# Side-chain swaps at a nanobody interface with a response regulator domain

A helical threonine lay at the centre of the site on the target, a response regulatory domain-containing protein from Sphingomonas. The nanobody's CDR1 and CDR2 loops converged on it and its hydrophobic neighbours, while CDR3 rested near the start of the same helix. All structures and outcomes were computed, and none was measured experimentally.

Target sequence: MVLIVEDQPLHAKLFRDTLNASGFRSVTSATGLEGGLMAARIRPDLILIDVILPDMDGRTLIATLSSDQGADTVPIMAISARQDREMEESCLAAGASSFTAKPVVLAALVREARRLVGVTA

Starting nanobody: QVQLQQSGGGLVQAGGSLRLSCAASGRTSSVLILGWFRQAPGKEREFVGGINLILDRTTYADSVRGRFTISRDDAKATVYLQMNSLKPEDTAVYYCATPNFSGGGWTTASFSIWGQGTQVTVSS

The two are predicted to dock like this:
């Protein structure tokens, strides 16, 4: 199960459809708060978080979900239209497992998702 | 765009109880973690306890564990610190705070938005 936190409907649909076509099951959330609550409820295997969300900075959500995770840490892929080094470093420091710049290369998205889900602690 | 408004402090005798409140306003949906800190005169601000509002988990400093309890009222966007069995060494200005974004844990450096502070004085 992959949770996609993305407020732009076309991007959310594109990521969901691409991942589902590649053998994942995925759901989307349009806000950081909705995404955080859904992550706690459904306990996904991977979370994709857009840094730019309507209700919060996505890095706040990354830090919140990666804190107090214990041994079963859920990997988080940060996605951002901003691709500068500072943005990437801050996402990783907040607890993201990887950083992906927009525009997203869909084959690379699937490859990275497979890598993150297959990574053992 | 988030503001934290504190209330509930005061003077209490040792062994007594107080409840502090921290009410968020503005973009309250972005308040996902809230920490309580305190600062006694001449000392550095220290962590007291905190809550992860998404994961519904609380953490306490050893000095207050078992005596202090954090709770929440989501309808009021408010977090409470219930302080029981108060001791004179609990005398301090108490602050609530929330991080903007951080992977740094429960340290003063990890928190960027602070309430105004509430004095708690415990007399013998």
């Amino acid at each position: 199960m992959v949770l996609i936190v993305e407020d732009q409907p076309l991007h959310a649909k594109l990521f969901r459809d691409t991942l589902n076509a590649s053998g994942f099951r995925s759901v989307t959330s349009a806000t950081g708060l909705e995404g955080g609550l859904m992550a706690a409820r459904i306990r996904p295997d991977l979370i994709l978080i857009d840094v730019i969300l309507p209700d919060m900075d996505g890095r706040t959500l990354i830090a919140t979900l990666s804190s107090d995770q214990g041994a079963d840490t859920v990997p988080i892929m940060a996605i951002s239209a901003r691709q500068d080094r500072e943005m990437e470093e801050s996402c990783l420091a907040a607890g993201a497992s990887s950083f992906t710049a927009k525009p997203v290369v869909l084959a690379a998205l699937v490859r990275e998702a497979r890598r993150l889900v297959g990574v053992t602690a | 765009q988030v503001q934290l408004q504190q209330s509930g402090g005061g003077l209490v005798q040792a062994g007594g109880s107080l409840r502090l409140s921290c009410a968020a306003s503005g973009r309250t949906s972005s308040v996902l973690i809230l920490g309580w800190f305190r600062q006694a005169p001449g000392k550095e601000r220290e962590f007291v306890g905190g809550i992860n509002l998404i994961l519904d988990r609380t953490t306490y400093a050893d000095s207050v564990r078992g005596r202090f309890t954090i709770s929440r009222d989501d309808a009021k966007a408010t977090v409470y610190l219930q302080m029981n069995s108060l001791k004179p060494e609990d005398t301090a200005v108490y602050y609530c705070a929330t991080p903007n974004f951080s992977g740094g844990g429960w340290t003063t450096a990890s928190f960027s938005i602070w309430g105004q502070g509430t004095q708690v004085t415990v007399s013998s």

Numbering ran sequentially along each chain, without an antibody scheme. Each mutant was compared with the baseline, the best design up to that point.

## The central helix and its flanks

With phenylalanine in place of Ser30 (CDR1) and leucine in place of Asn52 (CDR2), the binder's predicted hold loosened greatly. No reliable pose emerged. Ser30 had only grazed the target, whereas Asn52 had hydrogen-bonded to target Ser67 and the backbone of the central threonine, Thr64. A leucine side chain cannot form such bonds, although either swap could have been responsible.

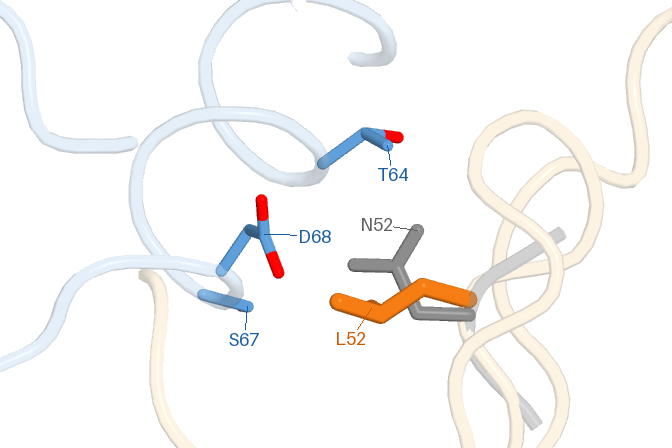
Leucine in place of Asn52 near target Thr64, Ser67 and Asp68, with the old side chain gray, the new one orange and target residues blue. Throughout, dashed lines are the polar contacts of just the one model drawn; the text follows the consensus of the predictions, so the two can differ.

Arginine in place of Ile33 (CDR1), with proline in place of Phe101 (CDR3), merited attention because it improved predicted binding. Arg33 still lay against target Thr64, while Pro101 retained target Asp57 but less of phenylalanine's contact with Arg59 and Thr60. These contacts did not explain the gain. Both swaps entered the baseline.

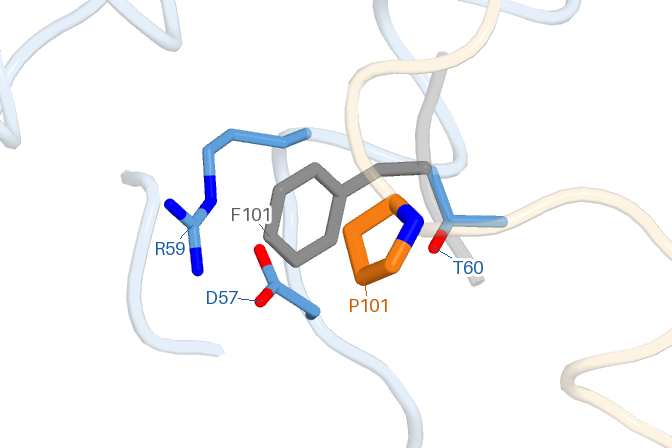
Proline in place of Phe101, with target Asp57, Arg59 and Thr60.

Modelled affinity with threonine in place of Ser29 and phenylalanine in place of Leu32, both in CDR1, stood far below the baseline. The binder could not be placed with confidence. Ser29 had been peripheral, but Leu32 had nestled among target Met56, Thr60, Leu61 and Thr64, a pocket perhaps too tight for an aromatic ring.

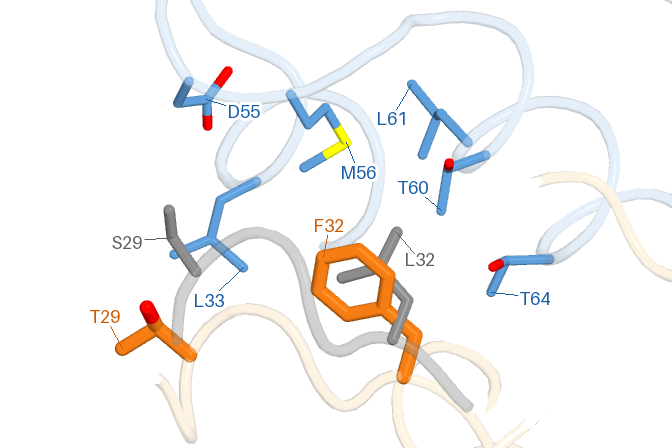
Phenylalanine in place of Leu32 and threonine in place of Ser29, with target Leu33, Met56 and Thr64.

As for threonine in place of Leu32 and tyrosine in place of Arg57 (CDR2), this mutant was predicted to bind more loosely. Thr32 hydrogen-bonded to target Thr64 but no longer reached Thr60 or Leu61. Tyr57 traded arginine's contacts with target Asp68 for a hydrogen bond to Ser67. The new bonds apparently could not offset these losses.

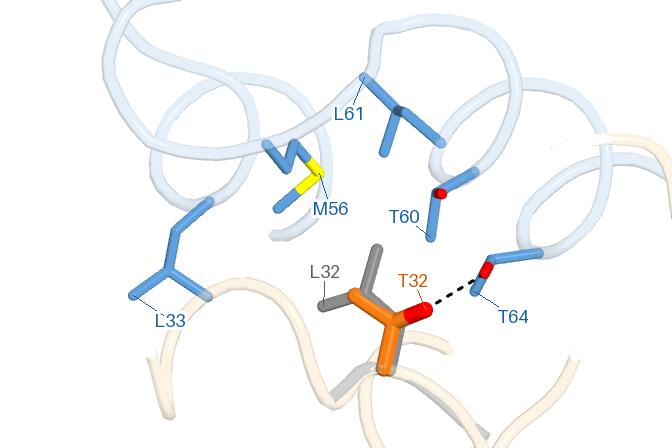
Threonine in place of Leu32, with target Met56, Thr60, Leu61 and Thr64.

## The CDR3 edge

With proline in place of Gly104, the computed hold tightened. Glycine had only brushed the surface, whereas proline rested against target Ala63, Ser66, Ser67 and Ala94, its backbone hydrogen-bonding to Ser67. Binder Arg33 and Thr59 gained hydrogen bonds to target Ser67 and Asp68, respectively. The ring probably helped by covering the nonpolar alanines, and it was carried forward.

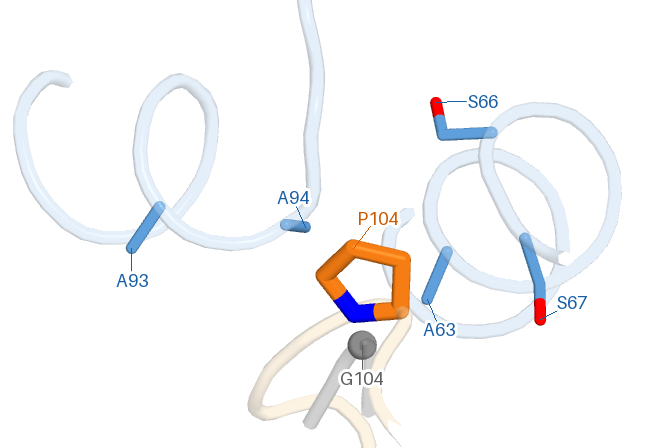
Proline in place of Gly104, with target Ala63, Ser66, Ser67 and Ala94.

Serine in place of Ala109 was informative because it left predicted binding about the same. Neither residue touched the target consistently, so the added hydroxyl presumably had little to act on. The baseline kept alanine.

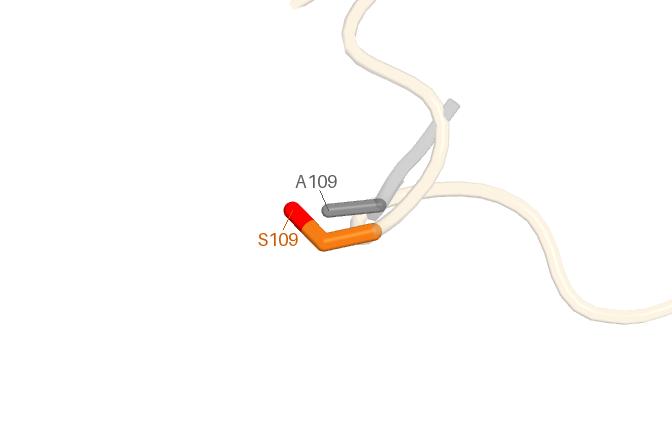
Serine in place of Ala109, with no target residue close enough to draw.

## The CDR1 and CDR2 face

Expected affinity with proline in place of Leu32 fell far below the baseline. Proline kept target Thr60 and Thr64 but lost Met56 and Leu61, and binder Arg57 lost its salt bridge to target Asp72. The short ring probably left the hydrophobic pocket underfilled and may have strained the loop.

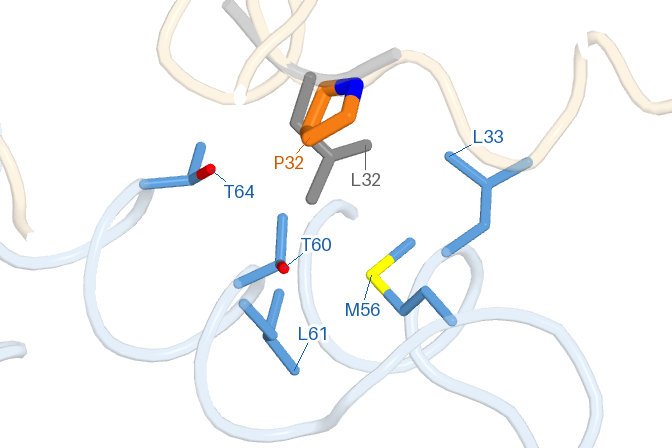
Proline in place of Leu32, with target Met56, Thr60, Leu61 and Thr64.

Given lysine in place of Ser29 and threonine in place of Asn52, the nanobody was predicted to bind much more loosely. Lys29 found no lasting partner, and Thr52, perhaps too short, lost the hydrogen bond to the backbone of target Thr64. Other CDR2 contacts shifted: Ile54 left target Thr64, and Arg57 lost its bonds to target Asp68 and Asp72. New packing by binder Ile54 and Leu55 apparently did not compensate.

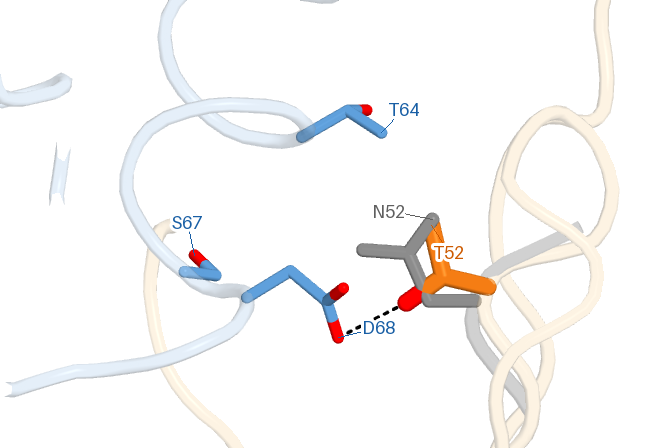
Threonine in place of Asn52, with target Thr64, Ser67 and Asp68.

With asparagine in place of Thr59 (CDR2), the modelled hold was essentially unchanged. The hydrogen bond to target Asp68 disappeared, while binder Arg57 left target Asp72 and settled against Asp68. These polar contacts seemed replaceable, and the swap was not retained.

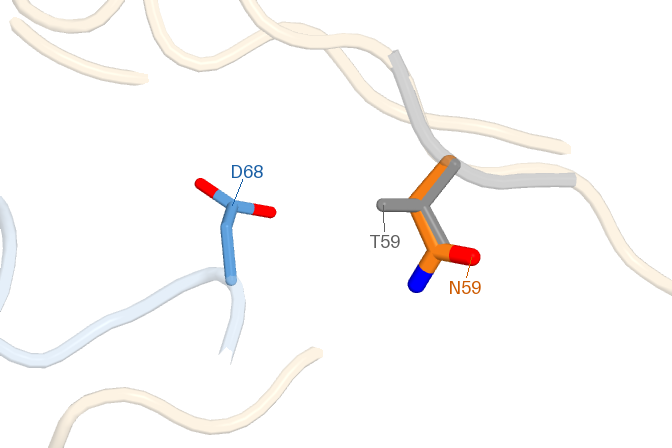
Asparagine in place of Thr59, with target Asp68.

## The alanine patch and the hydrophobic pocket

Lysine in place of Pro104 deserved a look because it hardly moved predicted binding. Lysine kept contact with target Ala63 and Ala94, although hydrogen bonds to target Ser67 and Asp68 were lost. This suggested that covering the alanines mattered more than those bonds or the ring itself. Proline stayed in the baseline.

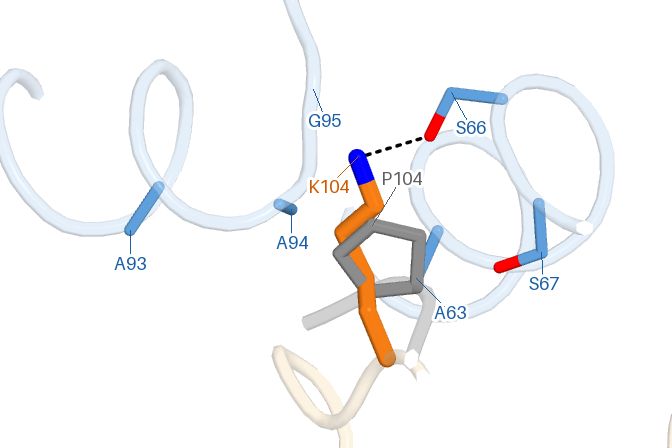
Lysine in place of Pro104, with target Ala63, Ser67 and Ala94.

Computed affinity with serine in place of Leu32 and valine in place of Ile54 (CDR2) lay far below the baseline. No dependable complex was obtained. Leu32 had filled its pocket, and Ile54 had covered target Gly36, Leu37 and Thr64. Shrinking both probably removed too much nonpolar surface, though their shares could not be separated.

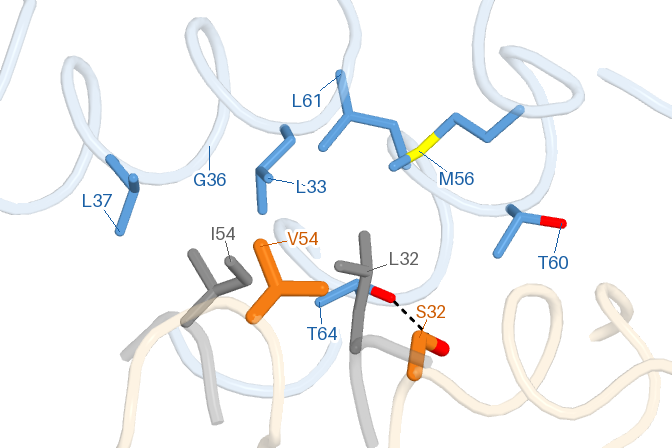
Valine in place of Ile54 and serine in place of Leu32, with target Gly36, Leu37, Met56 and Thr64.

In the case of arginine in place of Leu32, binding was predicted to be far looser. This swap alone left the pose uncertain. A long, charged side chain presumably could not be accommodated where leucine had met target Met56 and Leu61.

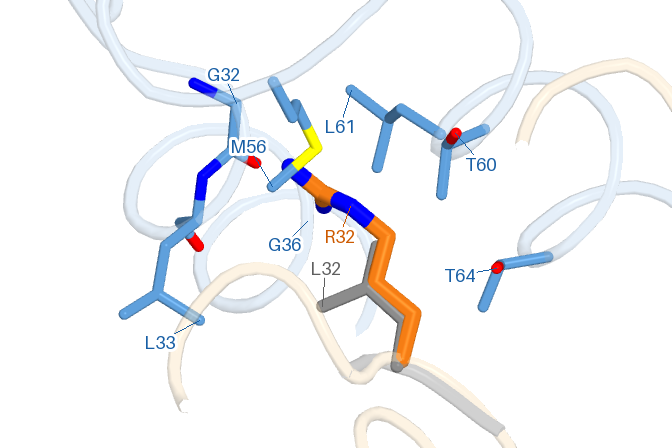
Arginine in place of Leu32, laid onto the earlier design's pose, with target Met56, Thr60, Leu61 and Thr64.

## The rim of the site

With proline in place of Ser102 and serine in place of Ala109, both in CDR3, the predicted hold loosened. Ser102 had skimmed target Ala93 and Ala94. Pro102 instead pressed against target Arg59, while binder Pro101 lost its contacts with target Asp57 and Arg59. Because Ser109 alone had been neutral, the new proline was the likely cause, perhaps by displacing its neighbour.

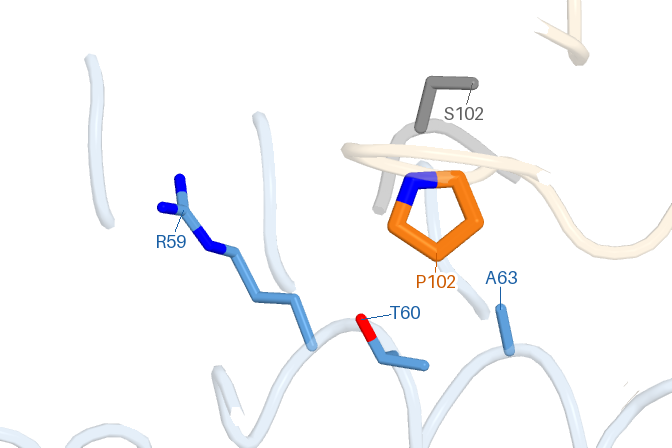
Proline in place of Ser102, with target Arg59, Thr60 and Ala63.

Glycine in place of Ser102, with threonine in place of Pro104, was notable because it improved modelled binding. Gly102 lightly touched target Arg59, Thr60, Ala63 and Ala94, and Thr104 covered both alanines, while hydrogen bonds to target Ser67 were lost. A more flexible loop may have settled more comfortably, but neither swap was tested alone. Both joined the baseline.

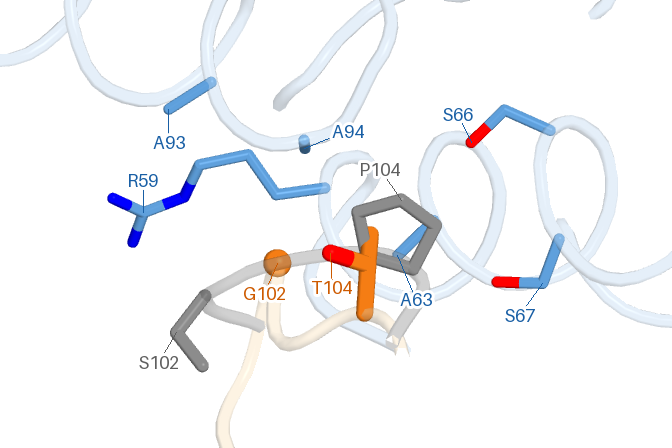
Threonine in place of Pro104 and glycine in place of Ser102, with target Arg59, Ala63, Ser67 and Ala94.

Predicted affinity with lysine in place of Arg27 (CDR1) and glutamate in place of Gly102 stood below the baseline. Lys27 lay against target Asp55 but lacked arginine's hydrogen bond to the backbone of target Pro54. Glu102 met target Ala94, and binder Pro101 gained contacts with target Arg59 and Thr60. The lost bond, or a charge beside nonpolar surface, may have outweighed those gains.

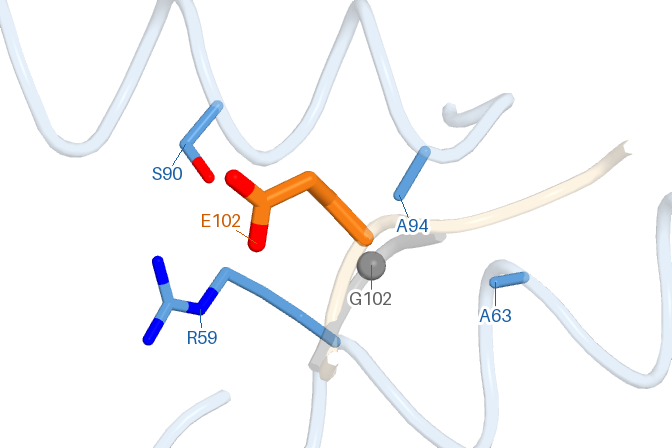
Glutamate in place of Gly102, with target Arg59, Ala63, Ser90 and Ala94.

## The whole interface

The best design, predicted to bind far better than the starting nanobody, carried arginine in place of Ile33, proline in place of Phe101, glycine in place of Ser102 and threonine in place of Gly104.

Final sequence: QVQLQQSGGGLVQAGGSLRLSCAASGRTSSVLRLGWFRQAPGKEREFVGGINLILDRTTYADSVRGRFTISRDDAKATVYLQMNSLKPEDTAVYYCATPNPGGTGWTTASFSIWGQGTQVTVSS

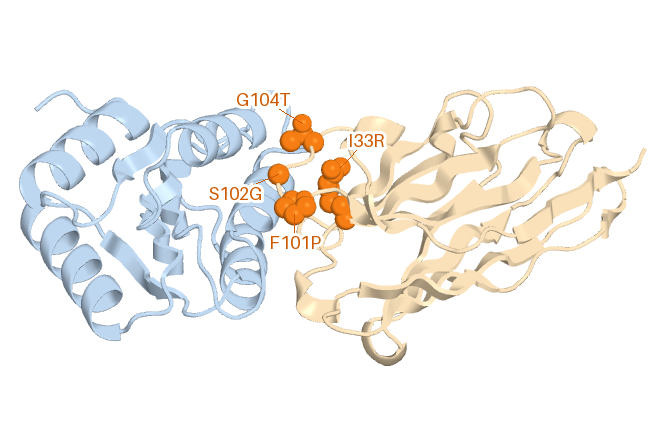
The final complex, with the target pale blue, the binder pale orange and side chains differing from the start as orange spheres.

Above all, the predictions favoured leucine at binder position 32, seated among target Met56, Thr60, Leu61 and Thr64. Every mutant with an aromatic, polar, charged or proline residue there fared worse. Paired swaps gave weaker support to keeping the binder's hydrophobic Ile54, along with Asn52, Arg27 and Arg57, which hydrogen-bonded to the target backbone.

The favoured CDR3 combined Pro101 (introduced with Arg33 in CDR1), a small residue at 102 and a side chain at 104 reaching target Ala63 and Ala94. Proline at 102, and possibly glutamate, appeared best avoided, whereas binder positions 59 and 109 tolerated the modest swaps tried.